# Tuning an antibody against a HicA family toxin

The target was a type II toxin-antitoxin system HicA family toxin from Collinsella: MPLSYQELIEEIFAHGGTFVRHGRSHDQYASASGEPIWVPRHRGDAPKGLERKVFKQLRLGEQGLRRVK

The starting antibody Fv, numbered sequentially along each chain: VH: EVQLVQSGAEVKKPGESLKISCKGSGYSSTRSWIGWVRQMPGKGLEWMGIIYLSYGTKRYSPSFQGQVTISADKSITTAYLQWSSLKASDTAMYYCARVRITRGIDYWGQGTLVTVSS VL: DIVMTQTPLSSPVTLGQPASISCRSSQSLYGGGNKNYLSWLQQRPGQPPRLLIYDASTRASGVPDRFSGSGAGTDFTLKISRVEAEDVGVYYCMQYIQIPFTFGGGTKVEIK

Computed backbone of the complex, before any changes:
């Protein structure tokens, strides 16, 4: 089941991410390591490709953090 | 119907340990944060920290970092707040709250009064 | 940390008259999704807080329409159009644009 845009943002924060700034049509977040993550300002479900890209960035940015079981 | 039910009031002495609980029901627990808020007698609200139930990721306010431990058991939709050694200045009402980072706080527990005195 | 400043500290109001509470933040609360990340909470005497307004102006479910929120960026206002006895309590603004969340100092509304 795909995540909504809001749920994707919740996941960014859950992996140590933060909101950085507005772009023209996207909002910029940062991973725990400071890598930029761009999320379109849309409602509803996030595209599958965006979800996969963001989770890949979150995993790469978690070098100093570990998921707690 | 969303509910947050906290453990009962506690009367403790300085130096004792304590773990209080916040059990949620009526919502999907895995994509929610539970936050803890302190209210000292006659004072306002102070944010202590939050935990993401799915992963156990936690973030503390700086003044509470190292002062308390926030934890969770997602299998029973429960968050915990604990002290290893209570001080008289820990006397306060403690609230848990359901948090969505994109929505703020939408539900509050009933509060747990902790009294620490000699 | 984002500092939240509420005024007034106390608002004694004649029953049926309006009340207005101001909240200012030390940084903009305008964030992702073109929203202002500001909530208003009500705490009646002896009760836990409850959510009144989120996203600066959206009433939570079950909140009477005499409560309205407005503002953007760093300046926000809660208005109660006609204060009722049940509205007595302390009102807090809270920012949730960044962790740690922070609260205003509170405004006590009371009937004079």
């Amino acid at each position: 089941m795909p995540l909504s845009y809001q749920e994707l943002i919740e996941e960014i924060f859950a992996h140590g991410g933060t909101f950085v700034r507005h772009g023209r049509s996207h909002d910029q977040y940062a991973s725990a390591s400071g890598e930029p993550i761009w999320v379109p300002r849309h409602r509803g479900d996030a595209p599958k490709g965006l979800e996969r890209k963001v989770f890949k960035q979150l995993r790469l940015g978690e070098q100093g953090l570990r998921r707690v079981k | 119907e969303v509910q947050l039910v906290q453990s009962g009031a506690e009367v403790k002495k300085p130096g004792e340990s304590l773990k209080i609980s916040c059990k949620g029901s009526g919502y999907s627990s895995t994509r929610s944060w539970i936050g803890w808020v302190r209210q000292m007698p006659g004072k306002g609200l102070e944010w202590m920290g939050i935990i993401y139930l799915s992963y156990g990721t936690k973030r503390y306010s700086p003044s509470f970092q190292g002062q308390v431990t926030i934890s969770a058991d997602k299998s029973i939709t429960t968050a915990y707040l604990q002290w290893s050694s209570l001080k008289a200045s820990d006397t306060a009402m403690y609230y848990c709250a359901r948090v969505r980072i994109t929505r703020g706080i939408d539900y509050w527990g009933q509060g747990t009064l902790v009294t620490v005195s000699s | 940390d984002i500092v939240m400043t509420q005024t007034p500290l106390s608002s004694p109001v004649t029953l049926g008259q309006p009340a207005s509470i101001s909240c200012r933040s030390s940084q903009s609360l305008y964030g992702g999704g073109n929203k202002n990340y500001l909530s208003w909470l009500q705490q009646r005497p002896g009760q836990p807080p409850r959510l009144l307004i989120y996203d600066a102006s959206t009433r939570a479910s079950g909140v009477p329409d005499r409560f309205s929120g407005s503002g953007a960026g760093t300046d926000f206002t809660l208005k109660i159009s006609r204060v009722e006895a049940e509205d007595v309590g302390v009102y807090y603004c809270m920012q949730y644009i960044q962790i740690p969340f922070t609260f205003g100092g509170g405004t006590k509304v009371e009937i004079k």

Nothing here was measured: structures and outcomes alike are computed predictions.

## The heavy loops and CDR-L1

The first variant paired H:Y52T with L:G33I, and it came out behind the starting design in the prediction (H: and L: mark the antibody's heavy and light chains; target residues have no prefix). In CDR-H2, H:Y52 had hydrogen-bonded to E11 and rested against A14, while the backbone of L:G33 in CDR-L1 had bonded to D27. Threonine lacks tyrosine's reach and isoleucine restricts a backbone, but the variant could not be placed reliably, so either might have been responsible. The start remained the parent, the design on which further swaps were made.

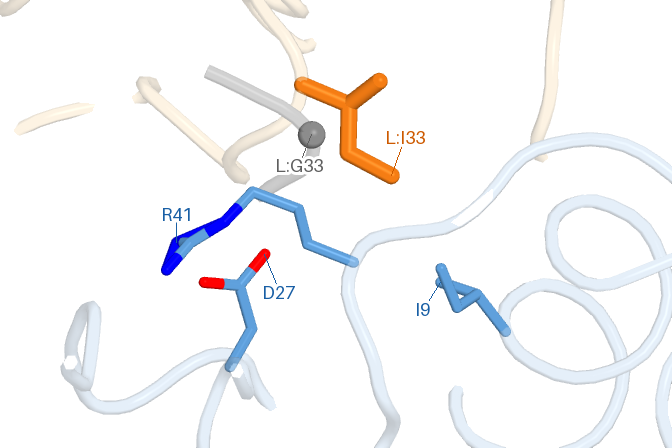
L:G33I near I9, D27 and R41, with the old side chain gray, the new one orange and target residues blue. Throughout, dashed lines are the polar contacts of just the one model drawn; a bond that most other predictions lack is treated as absent in the text.

For H:T102Y with L:G32L, the predicted effect was negative. H:T102 in CDR-H3 had lain against I9 and hydrogen-bonded to E10 through both backbone and side chain. L:G32 had only grazed F19, H22, D27 and Y29. Both swaps added bulk close to the target, which suggests crowding, though no dependable pose emerged to show it.

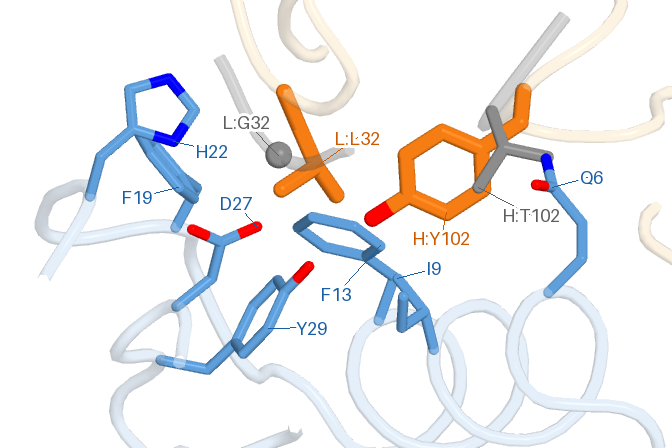
L:G32L and H:T102Y among target residues including I9, F13, F19 and Y29.

Combining H:Y55R, H:T102G and L:Y37F made the antibody less likely to bind, by the model. H:Y55 had hydrogen-bonded to E11 and covered A14 and H15, whereas L:Y37 had made no lasting target contact. Arginine might suit E11, but it lacks a ring, and glycine removed the threonine hydroxyl that had met E10. The new pose was uncertain, and no single swap could be blamed.

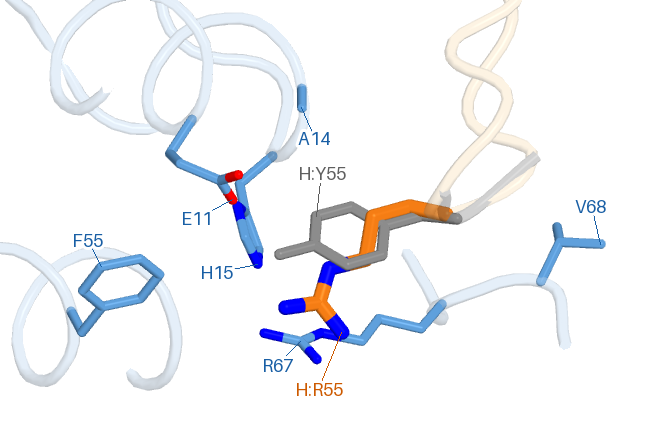
H:Y55R overlaid on the parent's pose, near E11, A14, H15 and R67.

H:Y55D alone was expected to give a weaker binder. Its placement was unreliable, but the parent suggests a reason: aspartate gave up the ring over A14 and H15 and put a negative charge near the acidic E11.

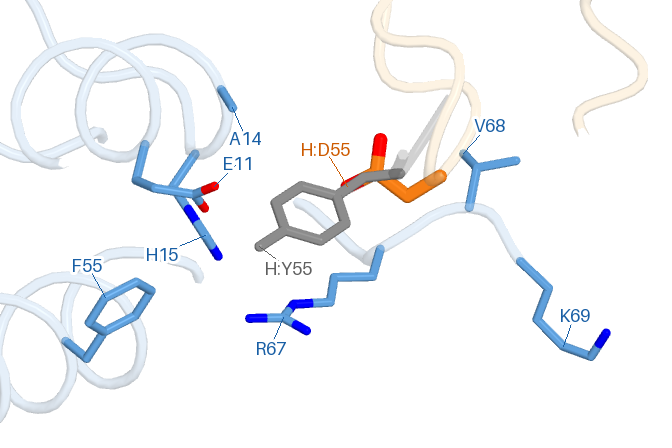
H:Y55D overlaid on the parent's pose, near E11, A14, H15 and F55.

The variant carrying H:Y52R and H:R100K fell behind in the prediction. H:R100 had only brushed E10, and lysine kept its charge, so losing the H:Y52 ring beside E11 and A14 seems the likelier cause. The model settled on no clear pose, despite the positive charge offered to this acidic patch.

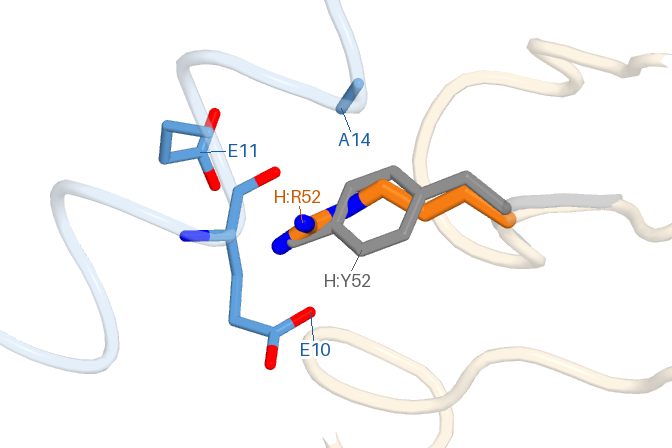
H:Y52R overlaid on the parent's pose, beside E10, E11 and A14.

L:Y30L, in CDR-L1, had a positive predicted effect and became the new parent. Tyrosine had leaned on the target's H22, while the smaller leucine hardly reached it. The contacts do not explain this gain.

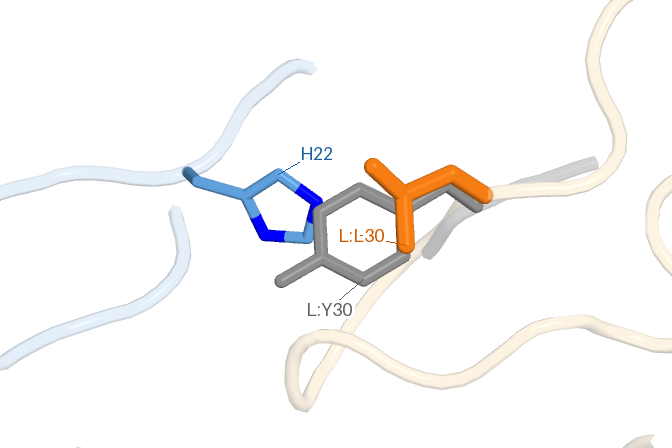
L:Y30L beside the target's H22.

With H:R31K, H:Y52G and H:Y55L together, the antibody was far less likely to bind, by the model. All the replaced residues had converged on E11, H:R31 through a salt bridge and the tyrosines through hydrogen bonds, and between them they had also touched L3, A14 and H15 of the target. Lysine kept the charge, but glycine and leucine offer no side-chain hydrogen bonds. Dismantling this cluster probably explains why no trustworthy pose remained.

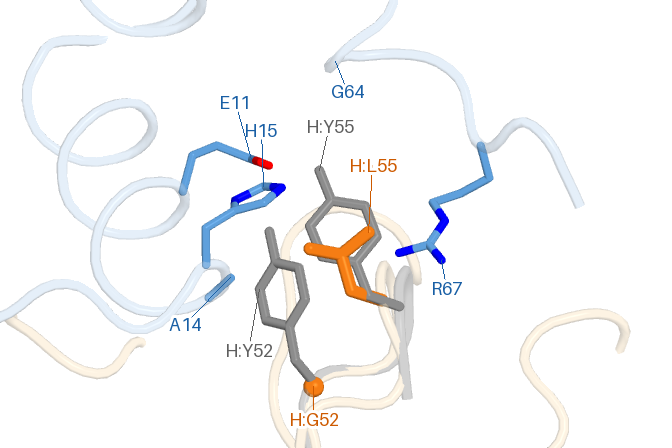
H:Y55L and H:Y52G overlaid on the parent's pose, near E11, A14 and H15.

## Around the E10 helix and D27

Next came H:S54R, H:R100K and L:G33Q, which came out ahead in the prediction and were all carried forward. L:Q33 kept the backbone bond to D27, settled against I9 and R41, and hydrogen-bonded to the backbones of P40 and H42. H:R54 just reached E11, where serine had made no steady contact, and H:K100 skimmed E10 as arginine had. Glutamine's long, amide-tipped side chain is the plausible contributor, although it was never tested alone.

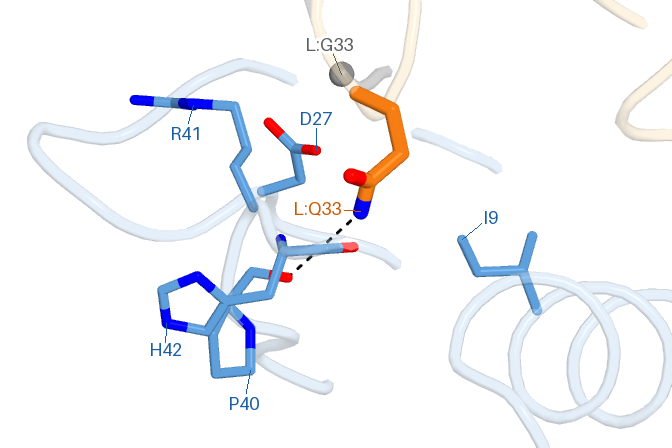
L:G33Q with I9, D27, P40, R41 and H42.

H:Y52N, H:R59Y and H:K100N left the prediction about level, and the parent was retained. H:N52 lost tyrosine's hold on E11 and A14 and only grazed F13, while H:N100 had no steady partner. H:Y59 lay against T18, whereas arginine had brushed F13 and G16. The antibody sat in a different pose, so this result says little about whether the original arrangement could spare H:Y52.

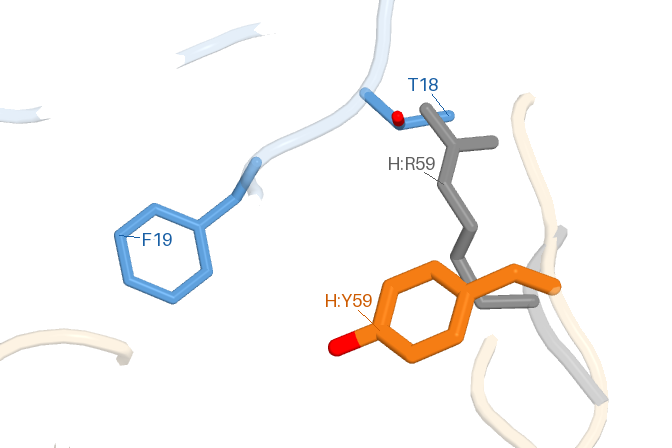
H:R59Y near T18 and F19, with the parent overlaid on the variant's pose.

On its own, H:W33F in CDR-H1 had a negative predicted effect. Phenylalanine still covered F13 and A14 but lacked the ring NH with which tryptophan had bonded to E10. The H:I101 backbone bond to E10 also went, as did the packing of H:R31 on the target's L3 and H:Y55 on A14. New salt bridges from H:R31 to E7 and H:K100 to E10, and contact between H:R54 and R67, apparently did not compensate.

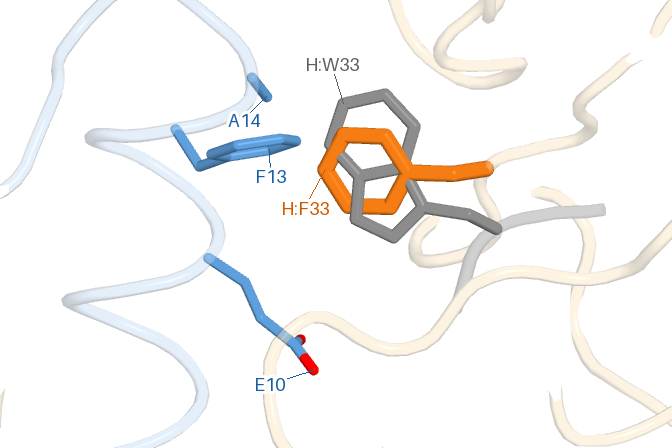
H:W33F beside E10, F13 and A14.

A variant with H:T102Y, L:G32W and L:Q33L was expected to be a weaker binder. H:Y102 stayed against Q6 and I9 and gained a hydrogen bond to Y29, but lost those to E10. L:W32 spread over I9, F13 and F19, where glycine had offered little. L:L33 kept only the contact with R41, giving up the bonds to D27, P40 and H42. The added hydrophobic surface seems to have been a poor trade for polar anchoring.

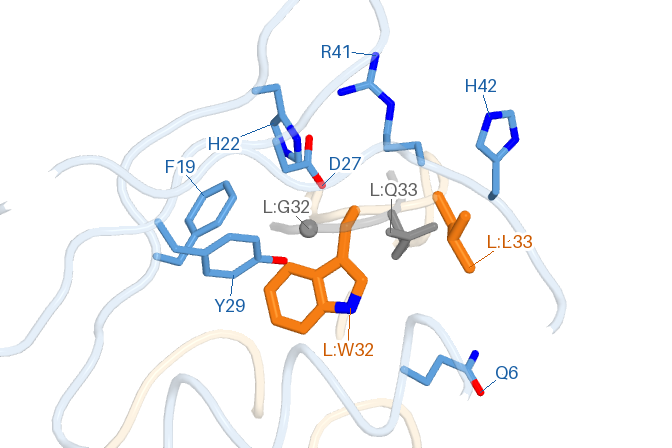
L:Q33L and L:G32W among target residues including F19, D27, R41 and H42.

H:S32H, H:W33F and H:I101M together made the antibody more likely to bind, by the model, and this variant became the parent. H:F33 again covered F13 and A14 without bonding to E10. H:M101 retained the backbone bond to E10 and the contact with F13, though not isoleucine's packing on E10. Neither serine nor histidine at H:32 engaged the target steadily. Elsewhere, H:R31 left the target's L3 and E7, and H:Y52 lost its bond to E11.

Since H:W33F alone had been unfavorable, one or both companions presumably offset it. Flexible methionine may have helped the loop keep its backbone on E10, but the contacts show no obvious gain.

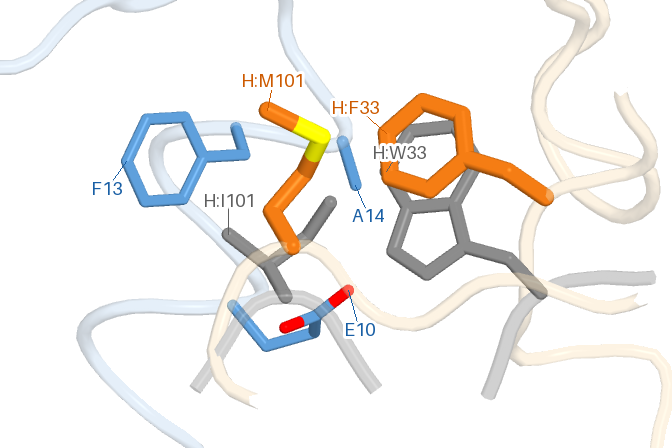
H:W33F and H:I101M beside E10, F13 and A14.

## The A14 patch and the light-chain edge

The single swap H:Y52V came out behind in the prediction. Valine touched A14 as tyrosine had, but its surroundings changed. H:Y55 bonded to H15 in place of E11, H:T57 lost its bond to the A14 backbone, and packing on E10 passed from H:K100 to H:T102. Because H:Y52 had no bond to E11 in this parent, its ring may have mattered for positioning its neighbors.

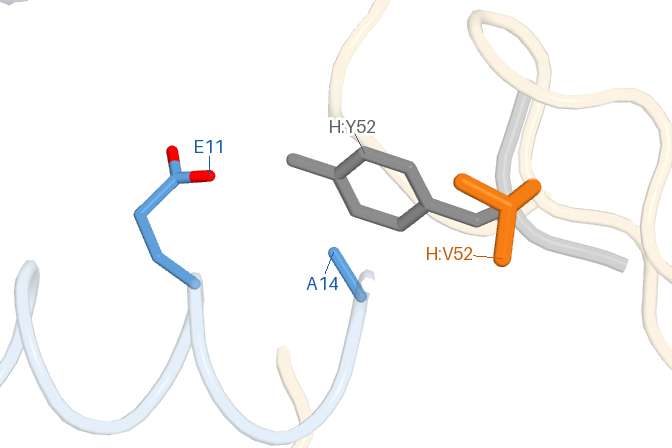
H:Y52V beside E11 and A14.

For H:Y52I, H:T102H and L:G31N, the predicted effect was strongly negative. In the parent, H:Y52 had rested on A14, H:T102 had touched I9 and hydrogen-bonded to Q6 and E10, and L:G31 had skimmed F19 and H22. No reliable pose survived. Losing the tyrosine ring while enlarging two small residues may have disturbed several loops at once.

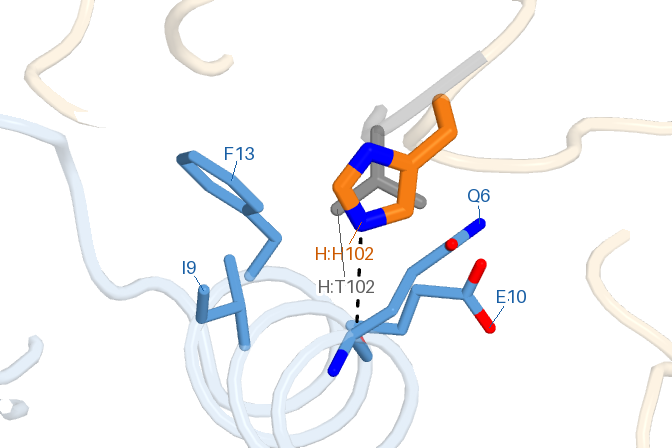
H:T102H with Q6, I9, E10 and F13.

L:Y37R with L:I97V was expected to make a stronger binder, and both swaps were kept. Neither residue at L:37 held a steady target contact. In CDR-L3, isoleucine had lain against F19, while the shorter valine merely brushed F13. H:R31 regained the target's L3 and H:Y52 its bond to E11, as L:Q33 let go of P40 and R41. A small resettling toward the heavy chain could account for the gain, but the swaps' own contacts do not.

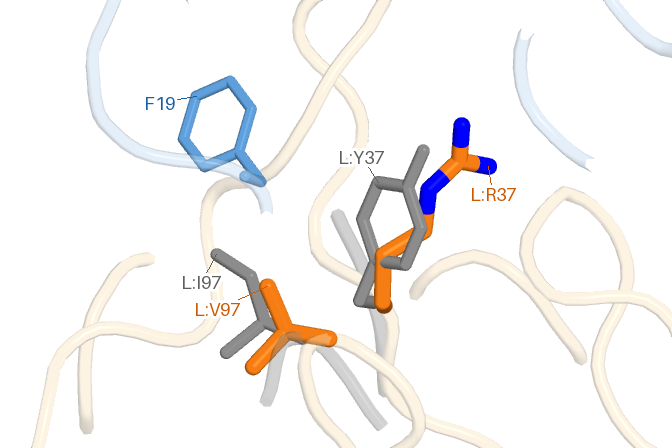
L:I97V and L:Y37R, shown with F19.

## The interface as a whole

That last variant was the best overall, far ahead of the start in the prediction and with a confidently modelled interface. It carried H:S32H, H:W33F, H:S54R, H:R100K, H:I101M, L:Y30L, L:G33Q, L:Y37R and L:I97V.

Its sequence: VH: EVQLVQSGAEVKKPGESLKISCKGSGYSSTRHFIGWVRQMPGKGLEWMGIIYLRYGTKRYSPSFQGQVTISADKSITTAYLQWSSLKASDTAMYYCARVKMTRGIDYWGQGTLVTVSS VL: DIVMTQTPLSSPVTLGQPASISCRSSQSLLGGQNKNRLSWLQQRPGQPPRLLIYDASTRASGVPDRFSGSGAGTDFTLKISRVEAEDVGVYYCMQYVQIPFTFGGGTKVEIK

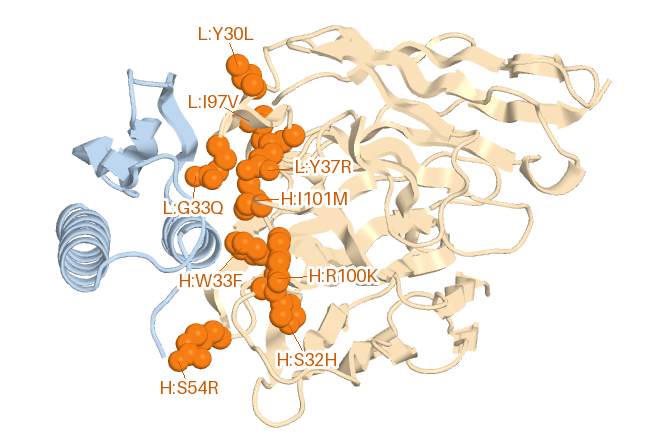
The final complex, with the target pale blue, the antibody pale orange and side chains that differ from the start as orange spheres.

The predictions favored a binder that hydrogen-bonds to the acidic E10 and E11 while covering the neighboring F13 and A14. Around E11, that meant a positive H:R31 and tyrosines at H:52 and H:55, with H:T57 bonding to the A14 backbone. At E10, it meant a small hydroxyl-bearing H:T102 and the backbone of H:101, whose hydrophobic side chain met F13. An aromatic H:33 covered F13 and A14, though phenylalanine was favored only alongside H:H32 and H:M101. In CDR-L1, the preferred pattern was leucine at L:30, glycines at L:31 and L:32, and a polar glutamine at L:33 with its backbone on D27.

The clearest things to avoid, by the model, were aspartate at H:55, valine at H:52 and H:W33F unaccompanied. Bulky residues at H:102 or in place of L:G31 and L:G32 also fared poorly, although that evidence came only from combined swaps.